The target was a DUF427 domain-containing protein, and the binder was a 122-residue nanobody.

Target sequence: MKAIWNDIVLAESDDTVVVEGNHYFPPESLNENYLQTSDHRTTCPWKGRAHYYDLVENGTRAENAAWYYPDPSDEASEIKDHVAFYTSQVEVTE

Starting nanobody: QWQLVESGGGLVQAGGSLRLSCTASGFTLSEYYAGWYRQTAGNEREWVAFISPEGNTYYADSVKGRFTISRDNAKNTVYLQMNSLKPEDTAVYYCATYDASDSAFSEEELYWGQGTPVTVSS

Co-folded model of the target and the binder:
């Protein structure tokens, strides 16, 4: 699987975890040079509190276009620190 | 044109059972997370249970072992079987679904039914 934004590969892995139809990329597969932390938060009652990244490249910014669970509930422990992307902004493909 | 219609609420004595139904129209419910919230007067809606498109079930601690969520895809319907009911289960029960195809799961993105009242008398 690859996550592609603005012709940049943000992540590439054969070990993504699929939860709720979203591919969650392992943290070691991320290209962190294009990720900036965000203060945006949302809450899932069974996964926990999602944290967000903005995607940033050469004057272009996609706000809150990626999310992860740094402290998930037990039911979602397999995706701890894994990152999923909004497919409206990021191409997720093989 | 999406609709969620709850039914099966009513008055029941403590220790009794009810089965709630939620039928969707305008979309295929089994493609989405579907489930139940409840609300007492003066409080925020409280999550009760969800079922995933894959059929995985999730429950709030307060209802585990007493409530069972299930789905009948042919009827486009999700059910909540409520057993061993207690007066504290008295609430308006809301069917909810979410379109997670492009987002983290967020309660702000839920699509809601109109609610069905449940009263559990002592």
């Amino acid at each position: 699987m690859k996550a592609i934004w603005n012709d940049i590969v943000l992540a590439e892995s054969d070990d993504t975890v699929v939860v709720e139809g979203n591919h969650y990329f392992p943290p070691e597969s991320l290209n962190e040079n294009y990720l900036q932390t965000s203060d945006h938060r949302t809450t899932c009652p069974w996964k926990g509190r999602a944290h967000y990244y903005d995607l940033v490249e050469n004057g272009t910014r996609a706000e809150n276009a990626a999310w992860y669970y740094p402290d998930p509930s037990d039911e979602a422990s397999e995706i701890k620190d894994h990152v999923a992307f909004y497919t409206s902004q990021v191409e997720v493909t093989e | 044109q999406w609709q969620l219609v709850e039914s099966g609420g009513g008055l029941v004595q403590a220790g009794g059972s009810l089965r709630l139904s939620c039928t969707a129209s305008g979309f295929t419910l089994s493609e989405y997370y579907a489930g139940w919230y409840r609300q007492t007067a003066g409080n925020e809606r409280e999550w009760v249970a969800f079922i995933s498109p894959e059929g995985n079930t999730y429950y709030a601690d307060s209802v585990k072992g007493r409530f069972t969520i299930s789905r009948d895809n042919a009827k486009n319907t999700v059910y909540l079987q409520m057993n061993s009911l207690k007066p504290e289960d008295t609430a308006v029960y809301y069917c909810a679904t979410y379109d997670a195809s492009d987002s983290a799961f967020s309660e702000e993105e839920l699509y809601w039914g109109q609610g069905t009242p449940v009263t559990v008398s002592s």

The site combined strand residues of the target, including N22, T42, T43, C44 and W67, with loop residues such as E20, P45, W46, E75 and Y86. Numbering is sequential along each chain and follows no antibody scheme. All structures and binding outcomes were computed, and only experiments could confirm them.

## Candidate 1

With S101N/S103G in CDR3, the binder was predicted to rank far above the start. S101 had grazed target N22, whereas N101 made no lasting contact. S103 had rested against target Y86 and formed a backbone hydrogen bond to N22, while G103 only brushed these residues and W67.

Elsewhere, binder W47, F50 and F105 gained packing against target W46, while Y33, Y98 and A100 lost contacts with target E20 or N22. A more flexible loop may have let the binder settle toward W46, though neither edit was tested alone. Both were carried forward.

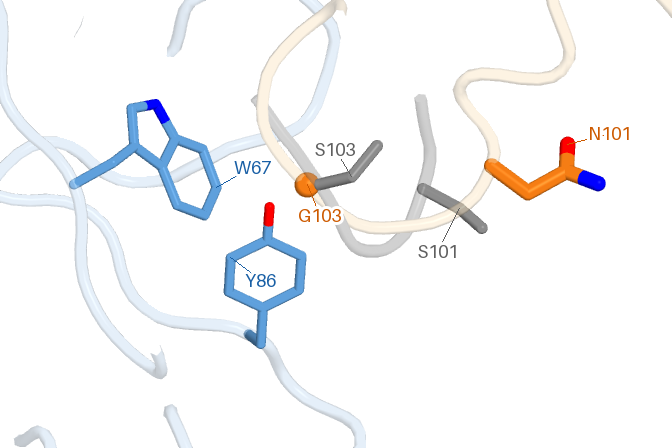
S101N/S103G near target W67 and Y86, with old side chains in gray, new ones in orange and target residues in blue. Dashes in these pictures mark polar contacts in a single prediction; the text counts only contacts that most of the models share.

## Candidate 2

Predicted affinity following S106D in CDR3 turned out higher. Both serine and aspartate lay against target T42, and binder Y33 regained its packing with target E20. These contacts did not clearly explain the benefit of the added charge. The edit joined the running best.

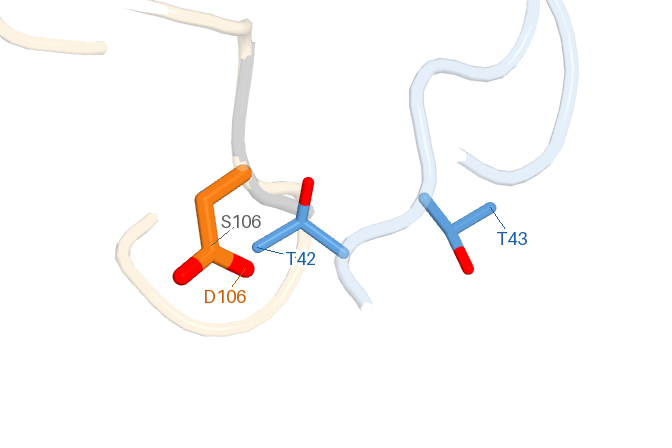
S106D beside target T42 and T43.

## Candidate 3

The D102E/D106N variant was modelled as about as good a binder as the running best. In CDR3, D102 had packed against target Y86 and T87 and hydrogen-bonded to T87 and S88. The longer E102 made only a backbone hydrogen bond to Y86, and binder A104 lost its own bond to that residue. N106 stayed against target T42. Apparently neither the D102 network nor the charge at 106 was essential. The running best stood.

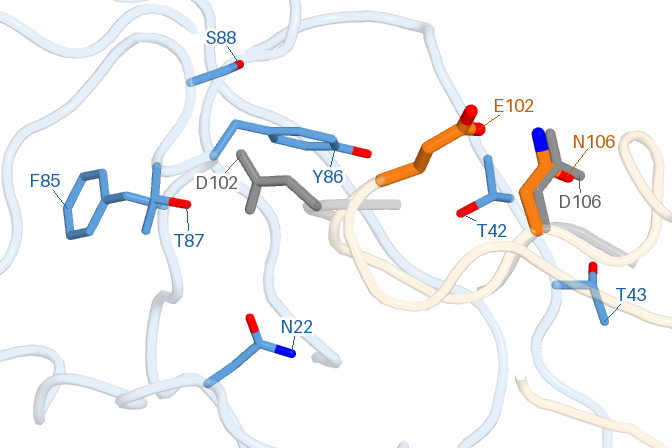
D102E/D106N with target T42, Y86, T87 and S88.

## Candidate 4

Following D102S/E107H in CDR3, the target was predicted to be bound far worse than by the running best. Binder E107 had lain against target T43, their backbones joined by a hydrogen bond. The variant could not be placed reliably, so its contacts were unknown. Since position 102 had just tolerated a change, suspicion fell on H107, without proof. Neither edit was kept.

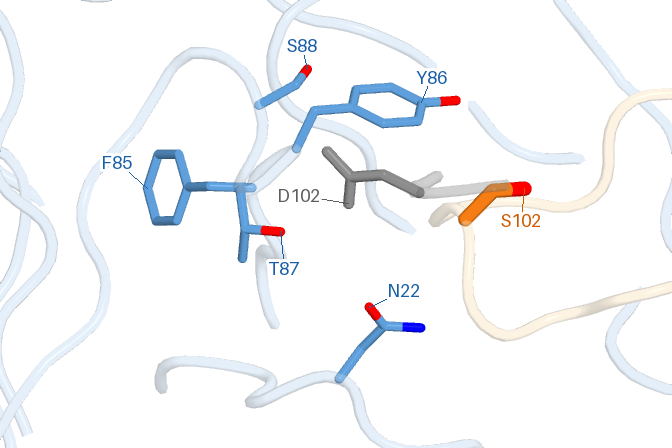
D102S near target Y86, T87 and S88.

## Candidate 5

Given Y58F/D102T, the variant was expected to roughly equal the running best in binding. In CDR2, F58 retained packing against target W46 but lacked the hydroxyl for tyrosine's hydrogen bond to target E20. T102 merely skimmed target Y86, giving up the bonds to T87 and S88. Those polar contacts seemed dispensable, and the running best was unchanged.

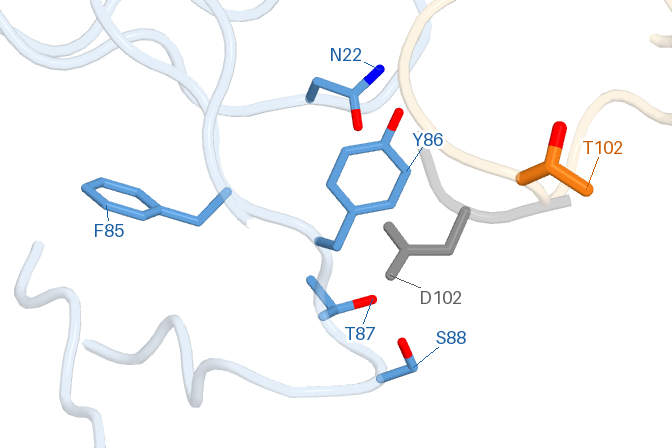
D102T alongside target Y86, T87 and S88.

## Candidate 6

The D102V/D106Q variant was predicted to lose much of its affinity. V102 hardly reached target Y86, much like the similarly shaped threonine. Q106 stayed on target T42 and added a hydrogen bond to Y86. Binder A100 and F105 gained backbone hydrogen bonds, but E107 lost both its backbone bond and its packing with target T43. That displacement of CDR3 plausibly outweighed the gains, and the pair was dropped.

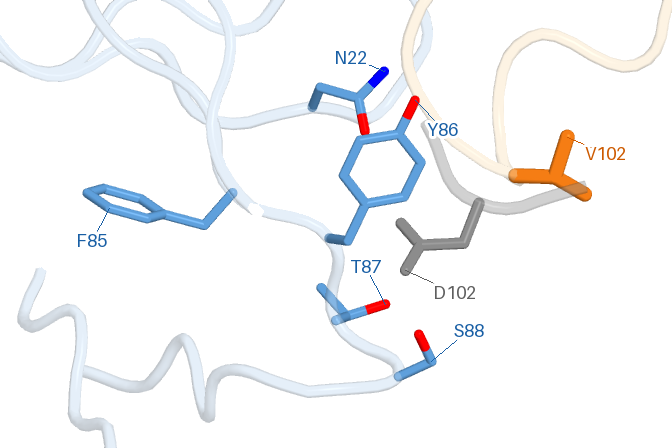
D102V with target N22, Y86, T87 and S88.

## Candidate 7

With F105I alone, the binder ranked far below the running best in predicted binding. This CDR3 phenylalanine had spanned target C44, P45 and W46. Isoleucine kept C44 and touched E20, but left the other two. Binder Y33 also lost target W46, and new contacts from framework Y37 and W47 to target P45 did not compensate. A branched aliphatic side chain probably could not cover the patch as the flat ring had. F105 was retained.

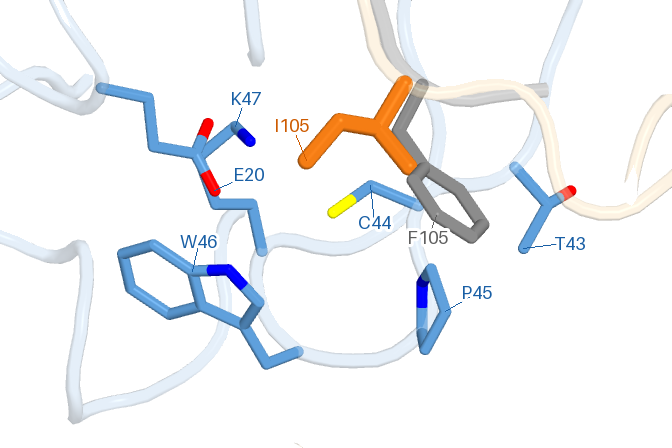
F105I among target E20, C44, P45 and W46.

## Candidate 8

Computed affinity following Y58T/D106E came out far lower. The short T58 lost tyrosine's contacts with target E20 and W46, while E106 still met target T42. Binder F50 and F105 also came off W46, and E107 lost its backbone bond to target T43, although A100 gained contacts with target E20 and N22. Either the missing ring or the longer side chain at 106 could have been responsible. Both edits were set aside.

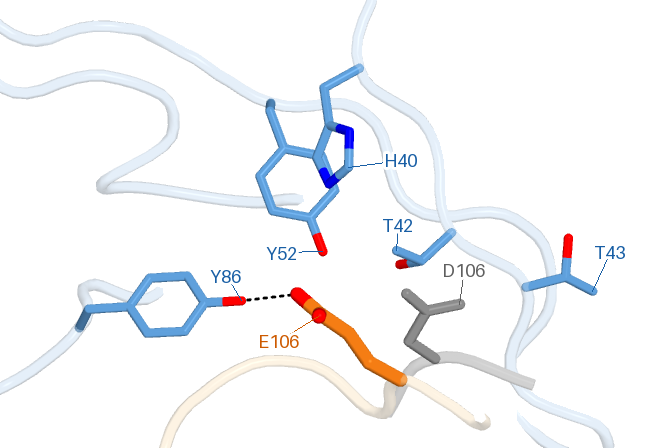
D106E near target T42, T43, Y52 and Y86.

## Candidate 9

The A104F/F105M variant was predicted to be a far worse binder than the running best. In CDR3, A104 had nestled against target W67 and formed a backbone hydrogen bond to Y86. No dependable structure of the new complex emerged. Phenylalanine may have crowded a space suited to alanine, while methionine removed the ring covering target C44, P45 and W46. The pair was not kept.

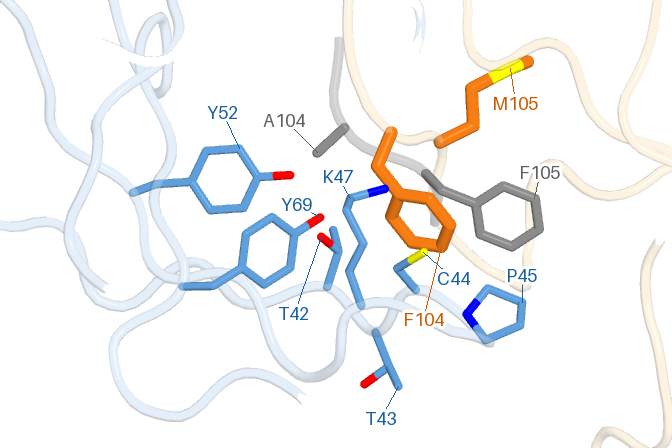
A104F/F105M with target T42, T43, C44 and P45.

## Candidate 10

Following Y33L/F50I, modelled binding was worse than that of the running best. In CDR1, L33 still touched target E20 but lost tyrosine's hydrogen bond to it and its packing with target W46. In CDR2, I50 only grazed W46, where F50 had packed, and binder F105 lost that contact too. Smaller aliphatic residues seemed to enclose the tryptophan less well, and both rings were retained.

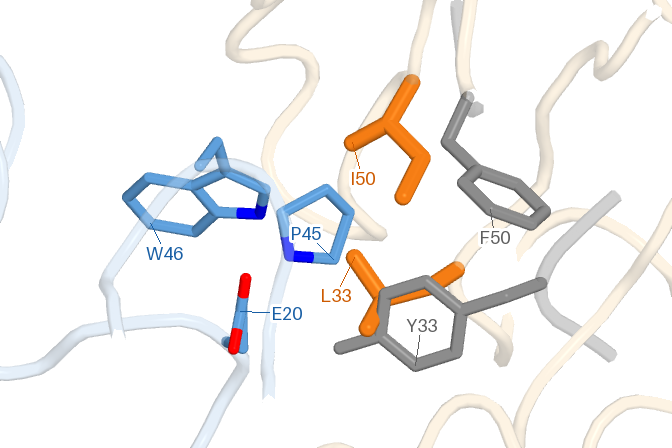
Y33L/F50I around target E20, P45 and W46.

## Candidate 11

Given Y58H/D102N, the variant was expected to surpass the running best in binding. H58 kept a ring against target W46 and exchanged the hydrogen bond to E20 for packing and a hydrogen bond with target E75. Binder K64 lost its salt bridge to E75, and N102 only brushed target Y86. Histidine's ability to pack and donate a hydrogen bond offered a plausible explanation, though the edits were not separated. Both were carried forward.

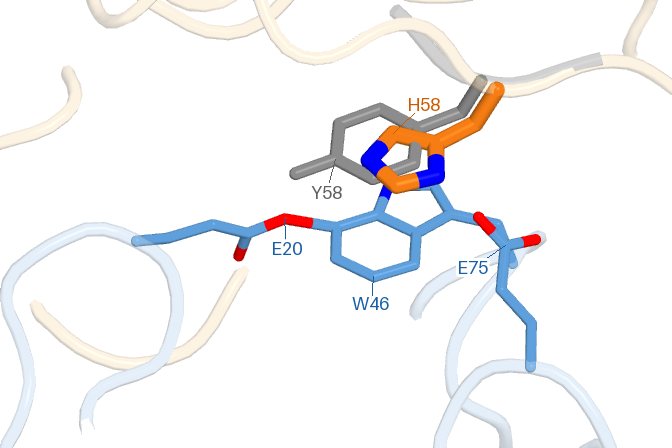
Y58H among target E20, W46 and E75.

## Candidate 12

The F105L/E107G variant suffered a large loss of predicted affinity. It removed the ring lying on target C44 and P45 and the side chain beside target T43, and no trustworthy placement was obtained. Leucine may have covered too little surface while glycine loosened the loop. Neither edit was adopted.

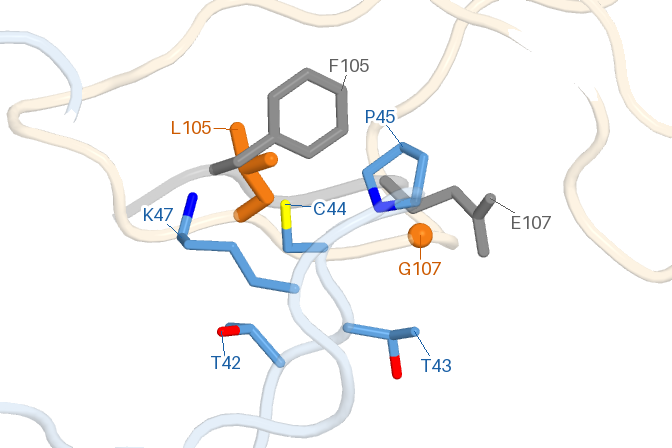
F105L/E107G near target T43, C44 and P45.

## Candidate 13

With E54Q/E107S, the binder was predicted to rank alongside the running best. In CDR2, E54 had scarcely touched target E20 and G21. The neutral Q54 packed against E20, and binder H58 gained a hydrogen bond to it. S107 preserved the backbone pairing with target T43 and added a side-chain hydrogen bond to that backbone, suggesting that glutamate itself was not required. The running best stayed as it was.

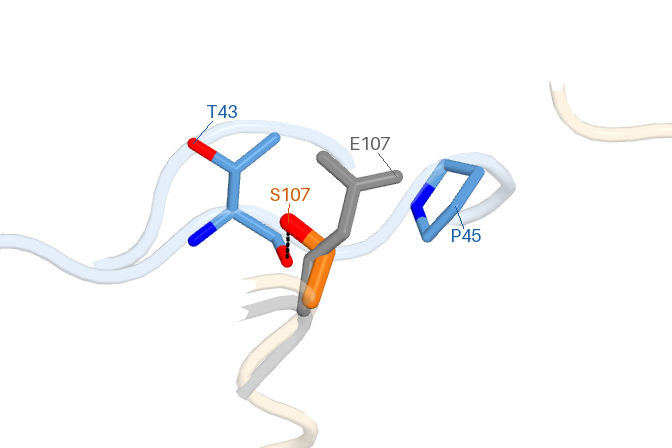
E107S beside target T43 and P45.

## Candidate 14

Modelled affinity following F50V/F105W turned out far lower. Binder position 50 made only marginal contact before and after. W105 still covered target C44 and P45 and added a backbone hydrogen bond to T42, but binder E107 lost its hold on target T43. The larger ring may have pushed the loop out of register, although F50V could have contributed. The pair was dropped.

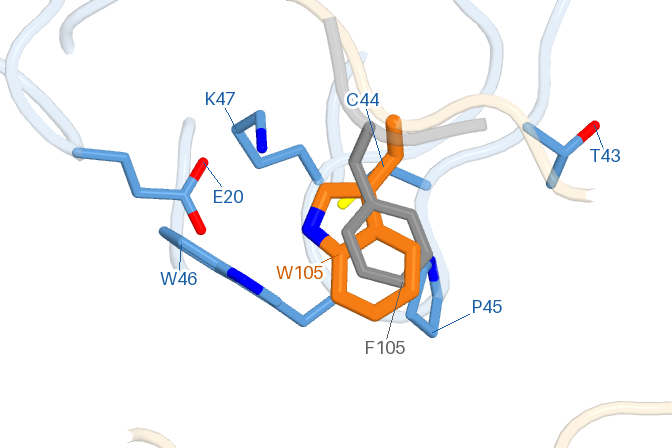
F105W with target T43, C44, P45 and W46.

## Candidate 15

The F50L/E107Y variant was computed to be a far worse binder than the running best. L50 remained at the fringe of target P45 and W46. Y107 barely reached target T43, losing both the packing and the backbone bond. A bulky ring at 107 seemed a poor fit, consistent with the histidine variant, though each came with a second edit. Neither change was kept.

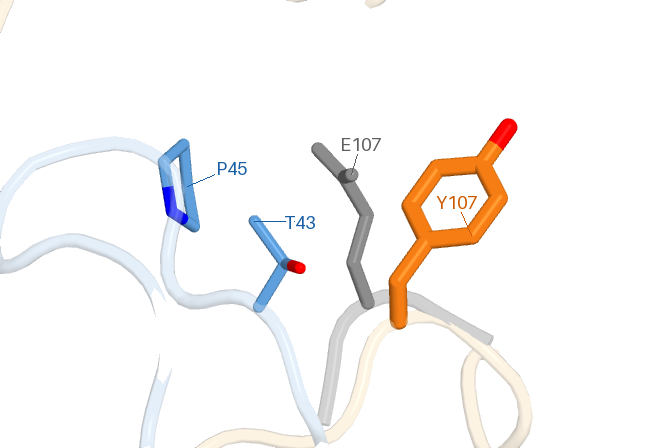
E107Y next to target T43 and P45.

## Candidate 16

Following H58M/F105Y, the target was expected to be bound far worse than by the running best. M58 still lay against target W46 but lost the contacts with E75. Y105 met target C44 and P45 just as phenylalanine had. The cost may have come from losing histidine's ring and hydrogen bond, or from adding a hydroxyl near a nonpolar patch. The contacts did not settle which, and both edits were discarded.

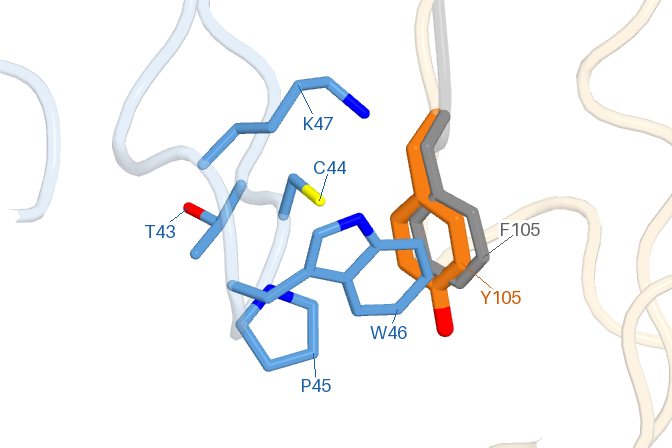
F105Y near target C44, P45 and W46.

## The overall best

Candidate 11 was the overall best. It carried Y58H/S101N/D102N/S103G/S106D and was predicted to bind far better than the start, with a confidently modelled interface.

Final sequence: QWQLVESGGGLVQAGGSLRLSCTASGFTLSEYYAGWYRQTAGNEREWVAFISPEGNTHYADSVKGRFTISRDNAKNTVYLQMNSLKPEDTAVYYCATYDANNGAFDEEELYWGQGTPVTVSS

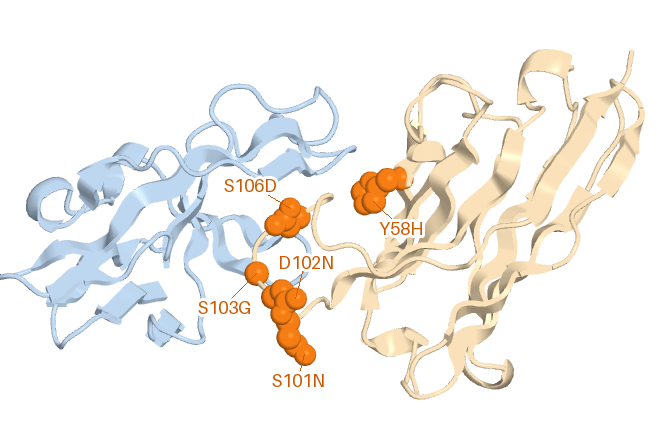
The final complex, with the target in pale blue, the binder in pale orange and side chains that differ from the start as orange spheres.

## What the target favored

The predictions favored aromatic side chains around target C44, P45 and W46, supplied by binder W47, H58 and F105. Phenylalanine was preferred at 105, where every replacement fared far worse, although only isoleucine was tested alone. Position 58 did best with a ring, and histidine also reached target E75. Binder Y33 hydrogen-bonded to target E20, and replacing it together with F50 by aliphatic residues was disfavored.

In CDR3, the predictions favored N101 and G103 as a pair, a small A104 against target W67, and aspartate at 106 against target T42. Glutamate or serine at 107 preserved the backbone pairing with target T43, while position 102 accepted several polar residues. The changes to avoid, mostly inferred from paired edits, were longer side chains at 106, rings at 104 or 107, loss of the ring at 58 or 105, and anything that pulled the binder's backbone away from target T43.